The binder covers a broad surface of an NAD(P)/FAD-dependent oxidoreductase from Acidianus: an exposed strand, a neighboring patch of nonpolar and basic side chains, and loops near the start of the target chain. It is a 63-residue minibinder that meets this surface with a helix, two strands and their adjoining loops.

Target sequence: MNIILGGGISGLLLASLNKEESLILELQHEVGGLFATEEISGTNISIIPPIVSNPNFMEGLKYHEYNPRIISEKSKYLEDKICKECETFPLWLDFTGKKFWIDNFSEIISNLSKGVKIINEYPIIIKDKKIITNKGRSVIFDKIYNTISRKELFKLVGYSDPNLKSVSAFITILITKGEKEWDVYINGDTGIVFSHIIRKNIESDIFVNYIYSFFTSRLPDIKKVFSDLKRTHIFSRDEILAYRSHVIKDAILYGTPSIELDFIKNCGRLGLWKNISLEEAVDLVRKC

Starting binder sequence: FELFRDLTDEEFDALLDAYQEALRAFYDFLEEEGFPFSSFRVTVEVVRDGDEWTLYIYAYAYY

The two are predicted to dock like this:
């Protein structure tokens, strides 16, 4: 039995390659990870912008061109604002060149899940070729395939790798009414908590806005996000219809792993600890 | 989508205070307990009942 940790795109793809021999452990009852959707006031909204540079990395993807009108302020400070020590700027924050908005990730996730064995349990003990889950289940494994945070998994089994470094993202999702003259707003000013706002029309004159505030240790203050939106004249209070937020831990990865464990095969972005695009992560998962 | 437009500035500010407290509390809990998560969400649901509204805050952690 191959145990797969995580029910995101990487975990689902791994399991789909060998459905009979694979079992996914997923923390939540829903699957899809960062590409899941959330219902906000009756509308299904992706919890991150599903933007890619190459839309042909998986079969059955439906997409359209995303050609954003971009406004940038103090952009020369942007990279240091987000990550001083990163060797490369993350490609999913670079809106130059051709981009595509994926329209059907929920359908892809559903299709990848078909016939895949998934349990809504997480490991609390990994010892002697066994996983003990939070519900007391004992699962005997031949190999563990890891698609979750390598840092968090290794801590569970008693290792702390000092070379695993990252920047986290605090994302505020606003549903707003009204057109703007821009689709992506970028601000490199360190006095402004957010760096990126990514907009998309969802229906009529209703828009989803993904507001990114990056951090390393201290969770950003949502009141500061709204205060800074006011100071930059991005939205008036009357335009705001709904909001949600979430945190992506380890959104930008850097550093090189220094600890390996023979019984764990690390896969995908978080498993390998590589600052790579979704397209690249999918390709690497197929070779895992 | 119209419920948040109808909030007074005071109600909106109180909502943000509650949301920030929930976000911080859940983040601190996950970090202190060492749960192996890659992301978490805090979802706010506003339910109107006549002349009153109730705020529900839900928090979810993901691998």
């Amino acid at each position: 039995m191959n145990i797969i940790l995580g029910g995101g795109i990487s975990g689902l793809l791994l399991a789909s390659l060998n459905k009979e021999e694979s079992l996914i452990l997923e923390l939540q009852h829903e699957v899809g990870g960062l590409f899941a959707t959330e219902e906000i006031s009756g509308t299904n909204i992706s919890i991150i912008p599903p933007i890619v540079s190459n839309p042909n990395f998986m079969e059955g993807l439906k997409y359209h061109e995303y050609n954003p009108r971009i406004i940038s302020e103090k952009s020369k400070y942007l990279e240091d604002k987000i990550c001083k020590e990163c060797e490369t700027f993350p490609l999913w924050l670079d809106f130059t060149g051709k981009k595509f908005w994926i329209d059907n990730f929920s359908e892809i996730i559903s299709n990848l899940s078909k016939g895949v064995k998934i349990i809504n349990e997480y490991p609390i003990i990994i010892k002697d070729k066994k996983i003990i889950t939070n519900k007391g289940r004992s699962v005997i494994f031949d190999k563990i395939y890891n698609t979750i945070s390598r840092k968090e998994l290794f801590k569970l089994v008693g290792y702390s790798d000092p070379n695993l470094k990252s920047v986290s993202a605090f994302i505020t999702i606003l549903i707003t009414k009204g057109e703007k003259e821009w689709d992506v707003y970028i601000n490199g000013d360190t006095g402004i908590v957010f760096s990126h706002i990514i907009r998309k029309n969802i229906e009529s004159d209703i828009f989803v806005n993904y507001i990114y505030s990056f951090f390393t240790s201290r969770l950003p203050d949502i009141k500061k996000v709204f205060s800074d939106l006011k100071r930059t004249h991005i939205f008036s209070r009357d335009e705001i219809l709904a909001y949600r937020s979430h945190v992506i831990k380890d959104a930008i990865l850097y550093g090189t792993p220094s600890i390996e464990l023979d019984f764990i095969k690390n896969c995908g972005r978080l498993g390998l600890w590589k600052n790579i695009s979704l397209e690249e992560a999918v390709d690497l998962v197929r070779k895992c | 989508f119209e419920l948040f437009r109808d909030l007074t500035d005071e109600e909106f500010d109180a909502l943000l205070d509650a949301y920030q407290e929930a976000l911080r509390a859940f983040y601190d809990f996950l970090e202190e307990e060492g749960f192996p998560f890659s992301s978490f969400r805090v979802t706010v649901e506003v339910v109107r009942d006549g002349d009153e509204w109730t705020l529900y805050i839900y928090a979810y952690a993901y691998y």

All structures and binding effects described here come from computation, not experiment.

## Mutant 1

Q: What do the binder mutations F4→M and T43→I do to the starting design?

A: Predicted affinity is essentially unchanged, so neither is kept. In the binder's opening loop, M4 adds contact with target I240 but loses a backbone hydrogen bond to target R237. On the first strand, I43 trades a hydrogen bond to target E38 for simple packing. Gains and losses may cancel.

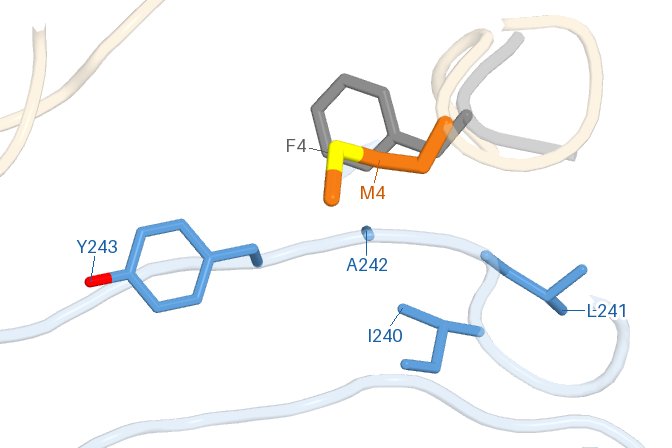
F4→M beside target I240, L241, A242 and Y243, with the old side chain gray, the new one orange and target residues blue. In every panel, a dashed line is a polar contact in that particular model; the text counts only contacts that most of the models share.

## Mutant 2

Q: How does the binder fare with R5→S, L16→E and F37→Y?

A: Predicted affinity rises sharply, making this the best design so far. Loop residue R5 sits near the like-charged target K177, whereas S5 rests against target D238, and binder F4 gains a backbone bond with target L241. Helix residue E16 keeps target K223 and F226 but leaves Y243, while Y37 still meets target K249. Relief of repulsion is a plausible cause, though no mutation is tested alone.

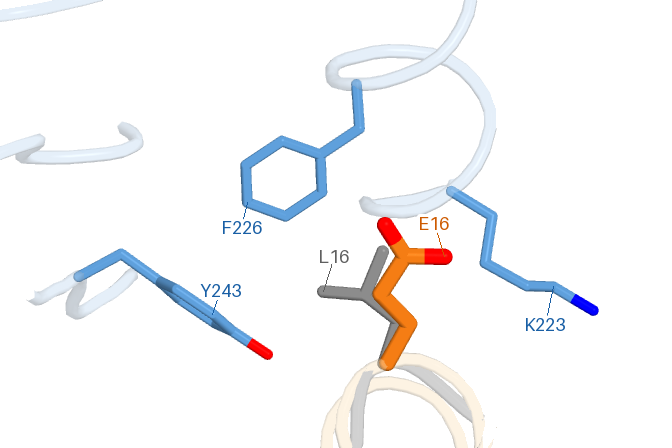
L16→E with target K223, F226 and Y243.

## Mutant 3

Q: What follows from adding F4→Y, E16→Y and Y60→E?

A: The set is predicted to impair binding and is dropped. Y4 keeps the phenylalanine's contacts, and Y16 reaches target Y243. However, E60 on the second strand nearly loses target Q28, and binder V42 loses its backbone bond with target S245. Weaker strand pairing may outweigh the added aromatic contact.

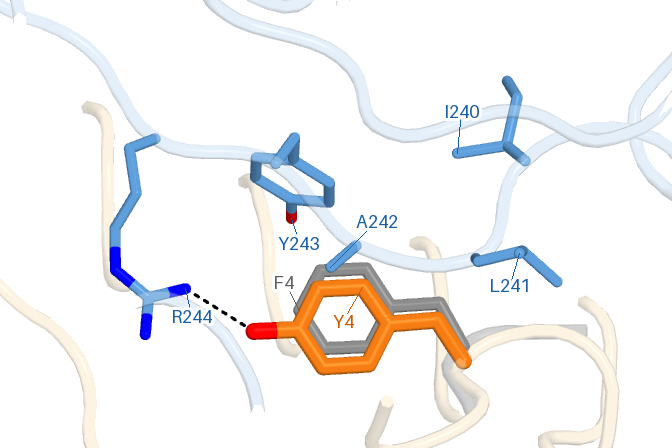
F4→Y beside target residues I240 through R244.

## Mutant 4

Q: What is the effect of Y19→F, L23→V and Y27→E in the binder's helix?

A: They are computed to be strongly unfavorable and are discarded. Lacking a hydroxyl, F19 loses the hydrogen bond to the backbone of target S245. The shorter V23 leaves target F170 for L219. E27 gives up target F215 and the bond to the S217 backbone, and only grazes L219. Any of these losses could matter.

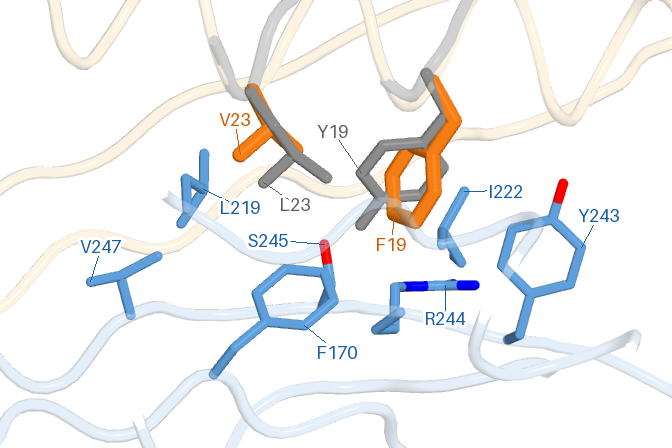
Y19→F and L23→V among target F170, L219, I222, Y243 and S245.

## Mutant 5

Q: How do L3→F, Y27→I and E31→F compare with the best design so far?

A: They are expected to reduce affinity greatly and are not kept. The binder cannot be placed reliably, so its new contacts are unknown. Chemically, isoleucine cannot reproduce Y27's hydrogen bond to target S217, nor phenylalanine E31's salt bridge with target K249. Binder L3 has little contact to lose.

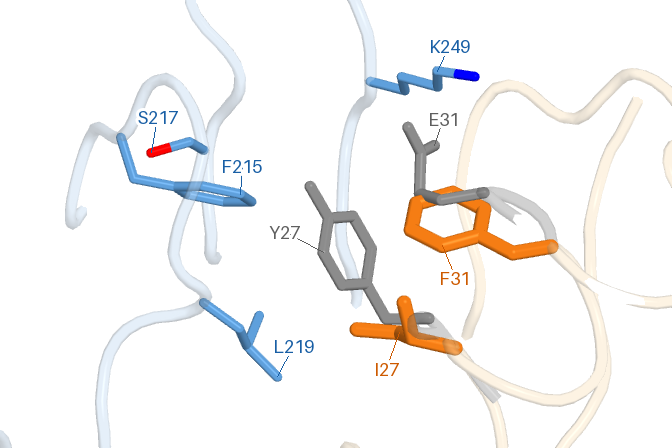
Y27→I and E31→F with target F215, S217, L219 and K249.

## Mutant 6

Q: What happens with Y27→S, Y37→H and V44→L?

A: Predicted affinity falls steeply, and the mutant is set aside. Serine appears too short to replace Y27 against target F215, S217 and L219. H37 gains hydrogen bonds to target E152 and K249, and L44 reaches target Y243, but these additions apparently do not compensate.

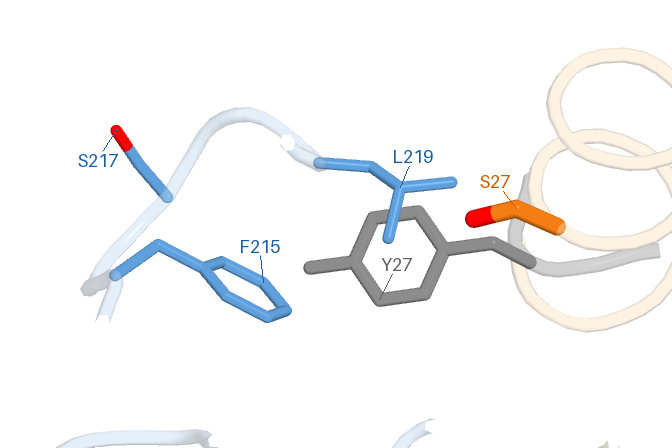
Y27→S with target F215, S217 and L219.

## Mutant 7

Q: How does the binder respond to R24→F and Y62→H?

A: The pair is computed to be unfavorable and is dropped. On the helix, F24 gains contact with target L219 and D221, but nearby binder Q20 loses its bond to the backbone of target I222. H62 stays against target Q28 and E30 without tyrosine's hydrogen bond to E30. The lost polar contacts may be worth more than the new packing.

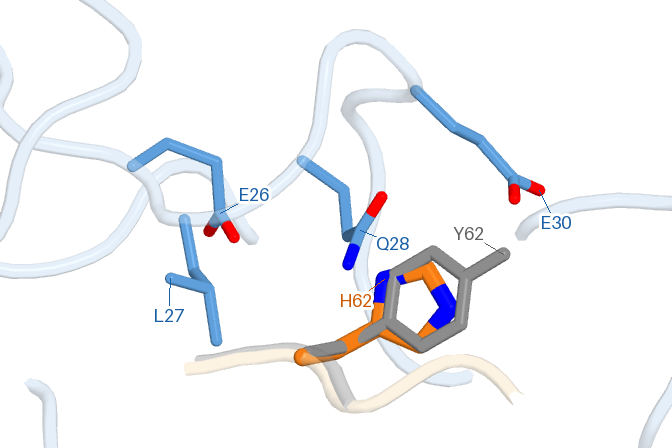
Y62→H beside target E26, L27, Q28 and E30.

## Mutant 8

Q: What do F4→L, Y37→I and A61→L do together?

A: They are predicted to impair binding severely, so none is kept. L4 touches the same target residues as F4 but loses the backbone bond with L241. I37 only brushes target K249, which tyrosine lies against, while L61 preserves the backbone bond to target Q28. Loosening of both binder loops is a possible explanation.

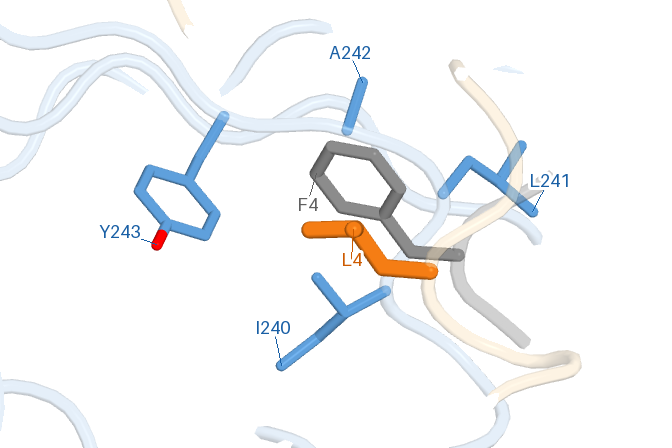
F4→L with target I240, L241, A242 and Y243.

## Mutant 9

Q: What is the outcome of F4→V, Y27→I and E31→Y?

A: Predicted affinity falls a long way, and the best design so far stands. V4 retains its backbone bond with target L241, which suggests the trouble lies in the helix. There, I27 touches target L219 but loses F215 and S217, and Y31 exchanges the salt bridge with target K249 for no lasting contact.

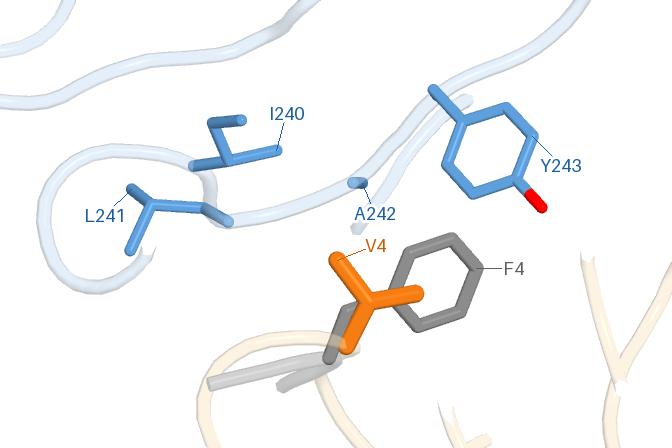
F4→V with target I240, L241, A242 and Y243.

## Mutant 10

Q: How do T43→I, A61→P and Y63→L affect the design?

A: Predicted binding stays about level, and the mutant is not adopted. I43 lies against target R244 as threonine does. P61 keeps the backbone bond to target Q28 and adds contact with L27. The terminal L63 covers less of the target than tyrosine but holds E26 and Y122, so the large ring seems dispensable here.

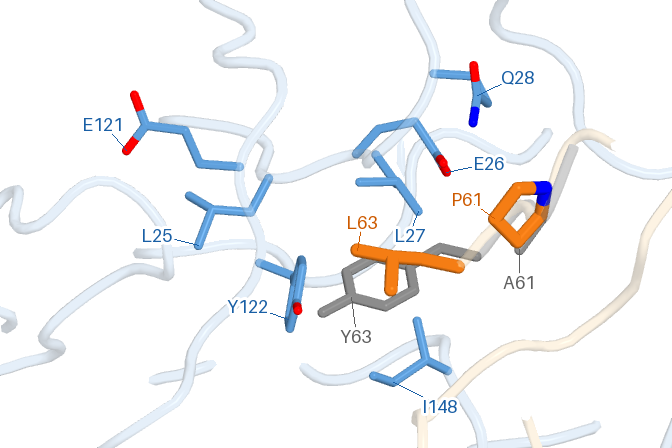
Y63→L and A61→P near target E26, L27, Q28 and Y122.

## Mutant 11

Q: What comes of V42→Y and V44→W in the binder's first strand?

A: A large reduction in affinity is expected, so both are discarded. Y42 maintains backbone pairing with target S245. W44 contacts target Y243 and bonds to its backbone, but the backbone bond to target R244 disappears. The contacts do not clearly explain so large a drop, though the bulky rings may crowd the strand.

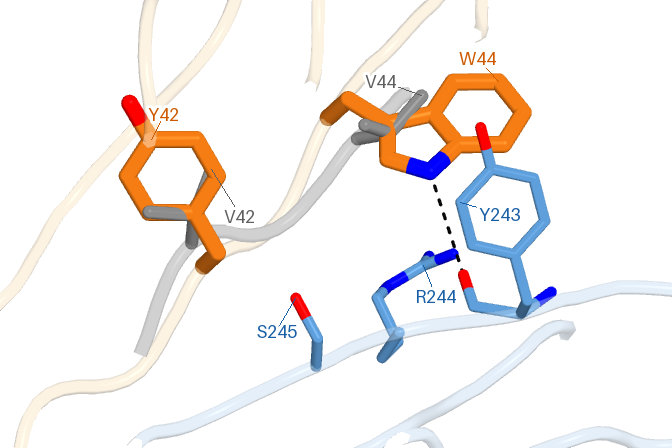
V42→Y and V44→W along target Y243, R244 and S245.

## Mutant 12

Q: What happens with Y27→R, F35→I and Y63→L?

A: This combination is predicted to improve binding and becomes the best design so far. R27 loses target F215 but, unlike glutamate, isoleucine or serine, preserves both the S217 backbone bond and the L219 contact. A long side chain ending in a hydrogen-bond donor seems to suit this site. I35 and L63 both touch target Y122, and binder P36 newly reaches target Y122 and I148, perhaps because the smaller side chains let its loop settle closer.

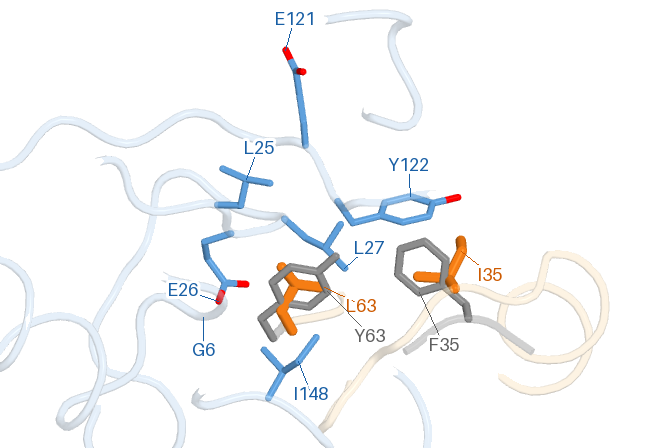
Y63→L and F35→I near target L25, E26, L27, Y122 and I148.

## Mutant 13

Q: What is the effect of adding L15→V and V42→A?

A: Predicted affinity rises, and both mutations are carried forward. Helix residue V15 largely withdraws from target Y243, while binder V44 gains contact with it. A42 keeps its backbone pairing with target S245, and binder Y19 gains a hydrogen bond to that serine's side chain. Trimming may let the helix and strand sit closer to the target, although binder R41 and Y62 lose their bonds to target E30.

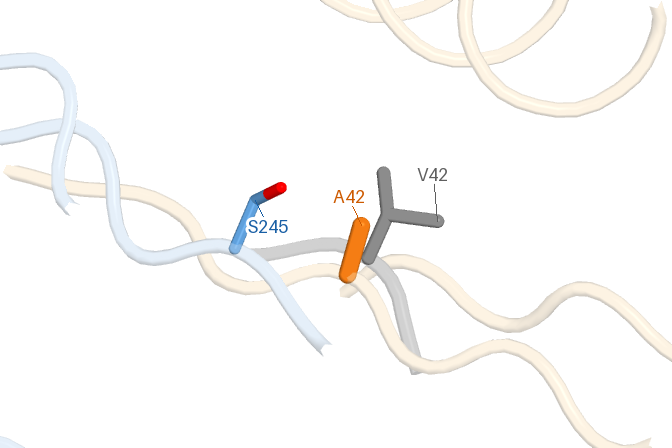
V42→A beside target S245.

## Mutant 14

Q: How does the binder fare with E2→M and E16→V?

A: The pair is computed to be roughly neutral and is not kept. Binder position 2 hardly engages the target with either side chain. V16 retains target K223 and F226 and adds I222, suggesting that a negative charge is not essential at this helix position.

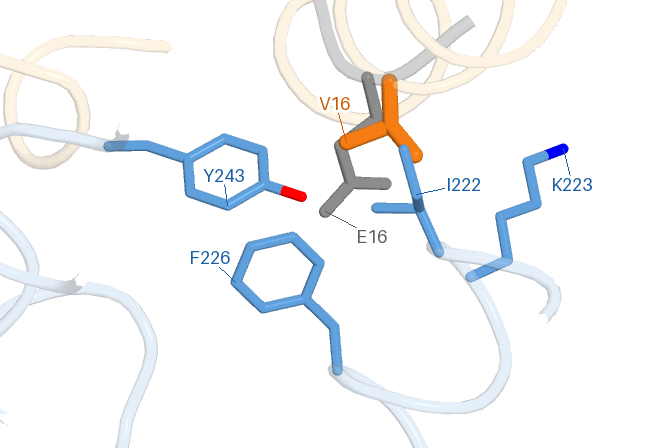
E16→V with target I222, K223, F226 and Y243.

## Mutant 15

Q: What follows from R41→D, A42→Y and Y62→M?

A: These are expected to reduce affinity and are dropped. Binder R41 forms a salt bridge with target E38 and lies against I47 and H246. D41 pairs with target R244 instead, but places a negative charge near E38. Y42 keeps its backbone bond, and M62 shifts from target E26 toward G33 and I47. Repulsion and renewed bulk at position 42 could both contribute.

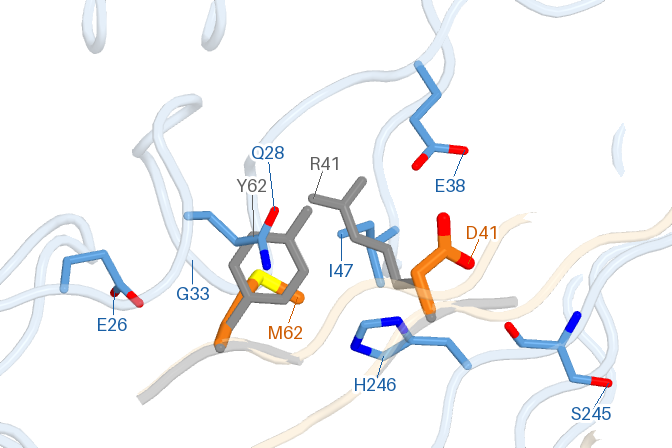
R41→D and Y62→M among target Q28, G33, E38, I47 and H246.

## Mutant 16

Q: What does F4→M do on its own in the best design so far?

A: It is expected to enhance affinity and is kept. M4 trades target A242 for I240, holds L241 and Y243, and restores a backbone bond with L241 that F4 lacks in this design. Binder L3 also settles against target L241. Flexible methionine may fit this edge better, but its neutral showing alongside T43→I in mutant 1 suggests that the benefit depends on context.

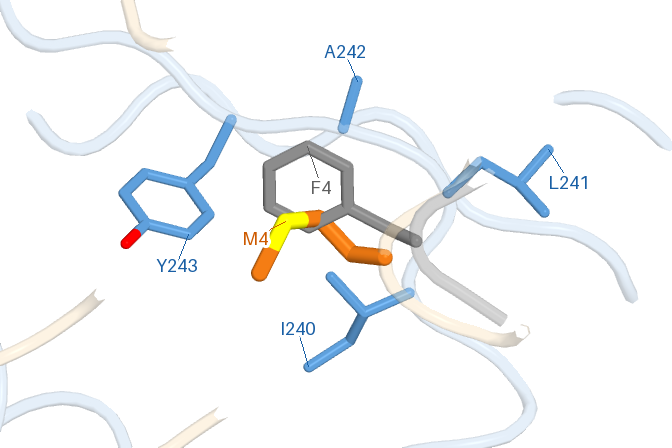
F4→M with target I240, L241, A242 and Y243.

## The resulting design

Mutant 16 is the best design overall, with a confidently modelled interface and far better predicted binding than the start. It carries F4→M, R5→S, L15→V, L16→E, Y27→R, F35→I, F37→Y, V42→A and Y63→L.

Final binder sequence: FELMSDLTDEEFDAVEDAYQEALRAFRDFLEEEGIPYSSFRATVEVVRDGDEWTLYIYAYAYL

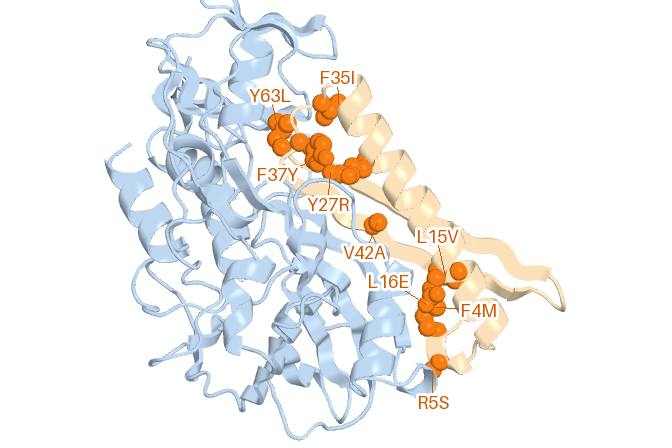
The final complex, with the target pale blue, the binder pale orange and side chains that differ from the start as orange spheres.

## What this target wants

The predictions favor a binder strand whose positions 38, 40 and 42 pair with the backbone of target K249, V247 and S245, with a small side chain at 42 and arginine at 41 facing target E38. On the helix, they favor tyrosine at 19 for target S245, leucine at 23 for target F170, a long hydrogen-bond donor at 27 for target S217, and glutamate at 31 for target K249. Acidic binder residues 9, 13 and 17 complement target R237 and K223.

In the binder's loops, the preferred designs have methionine at 4 beside target L241, serine at 5, an aromatic ring at 37, and medium-sized nonpolar residues at 35 and 63 around target Y122.

Most of these preferences are inferred from combined mutations. With that caution, the predictions argue against a positive charge at binder position 5, a negative charge at 41, bulky rings at 42 and 44, replacing the tyrosines at 60 and 62, and, most consistently, a side chain at 27 that cannot bond to the backbone of target S217.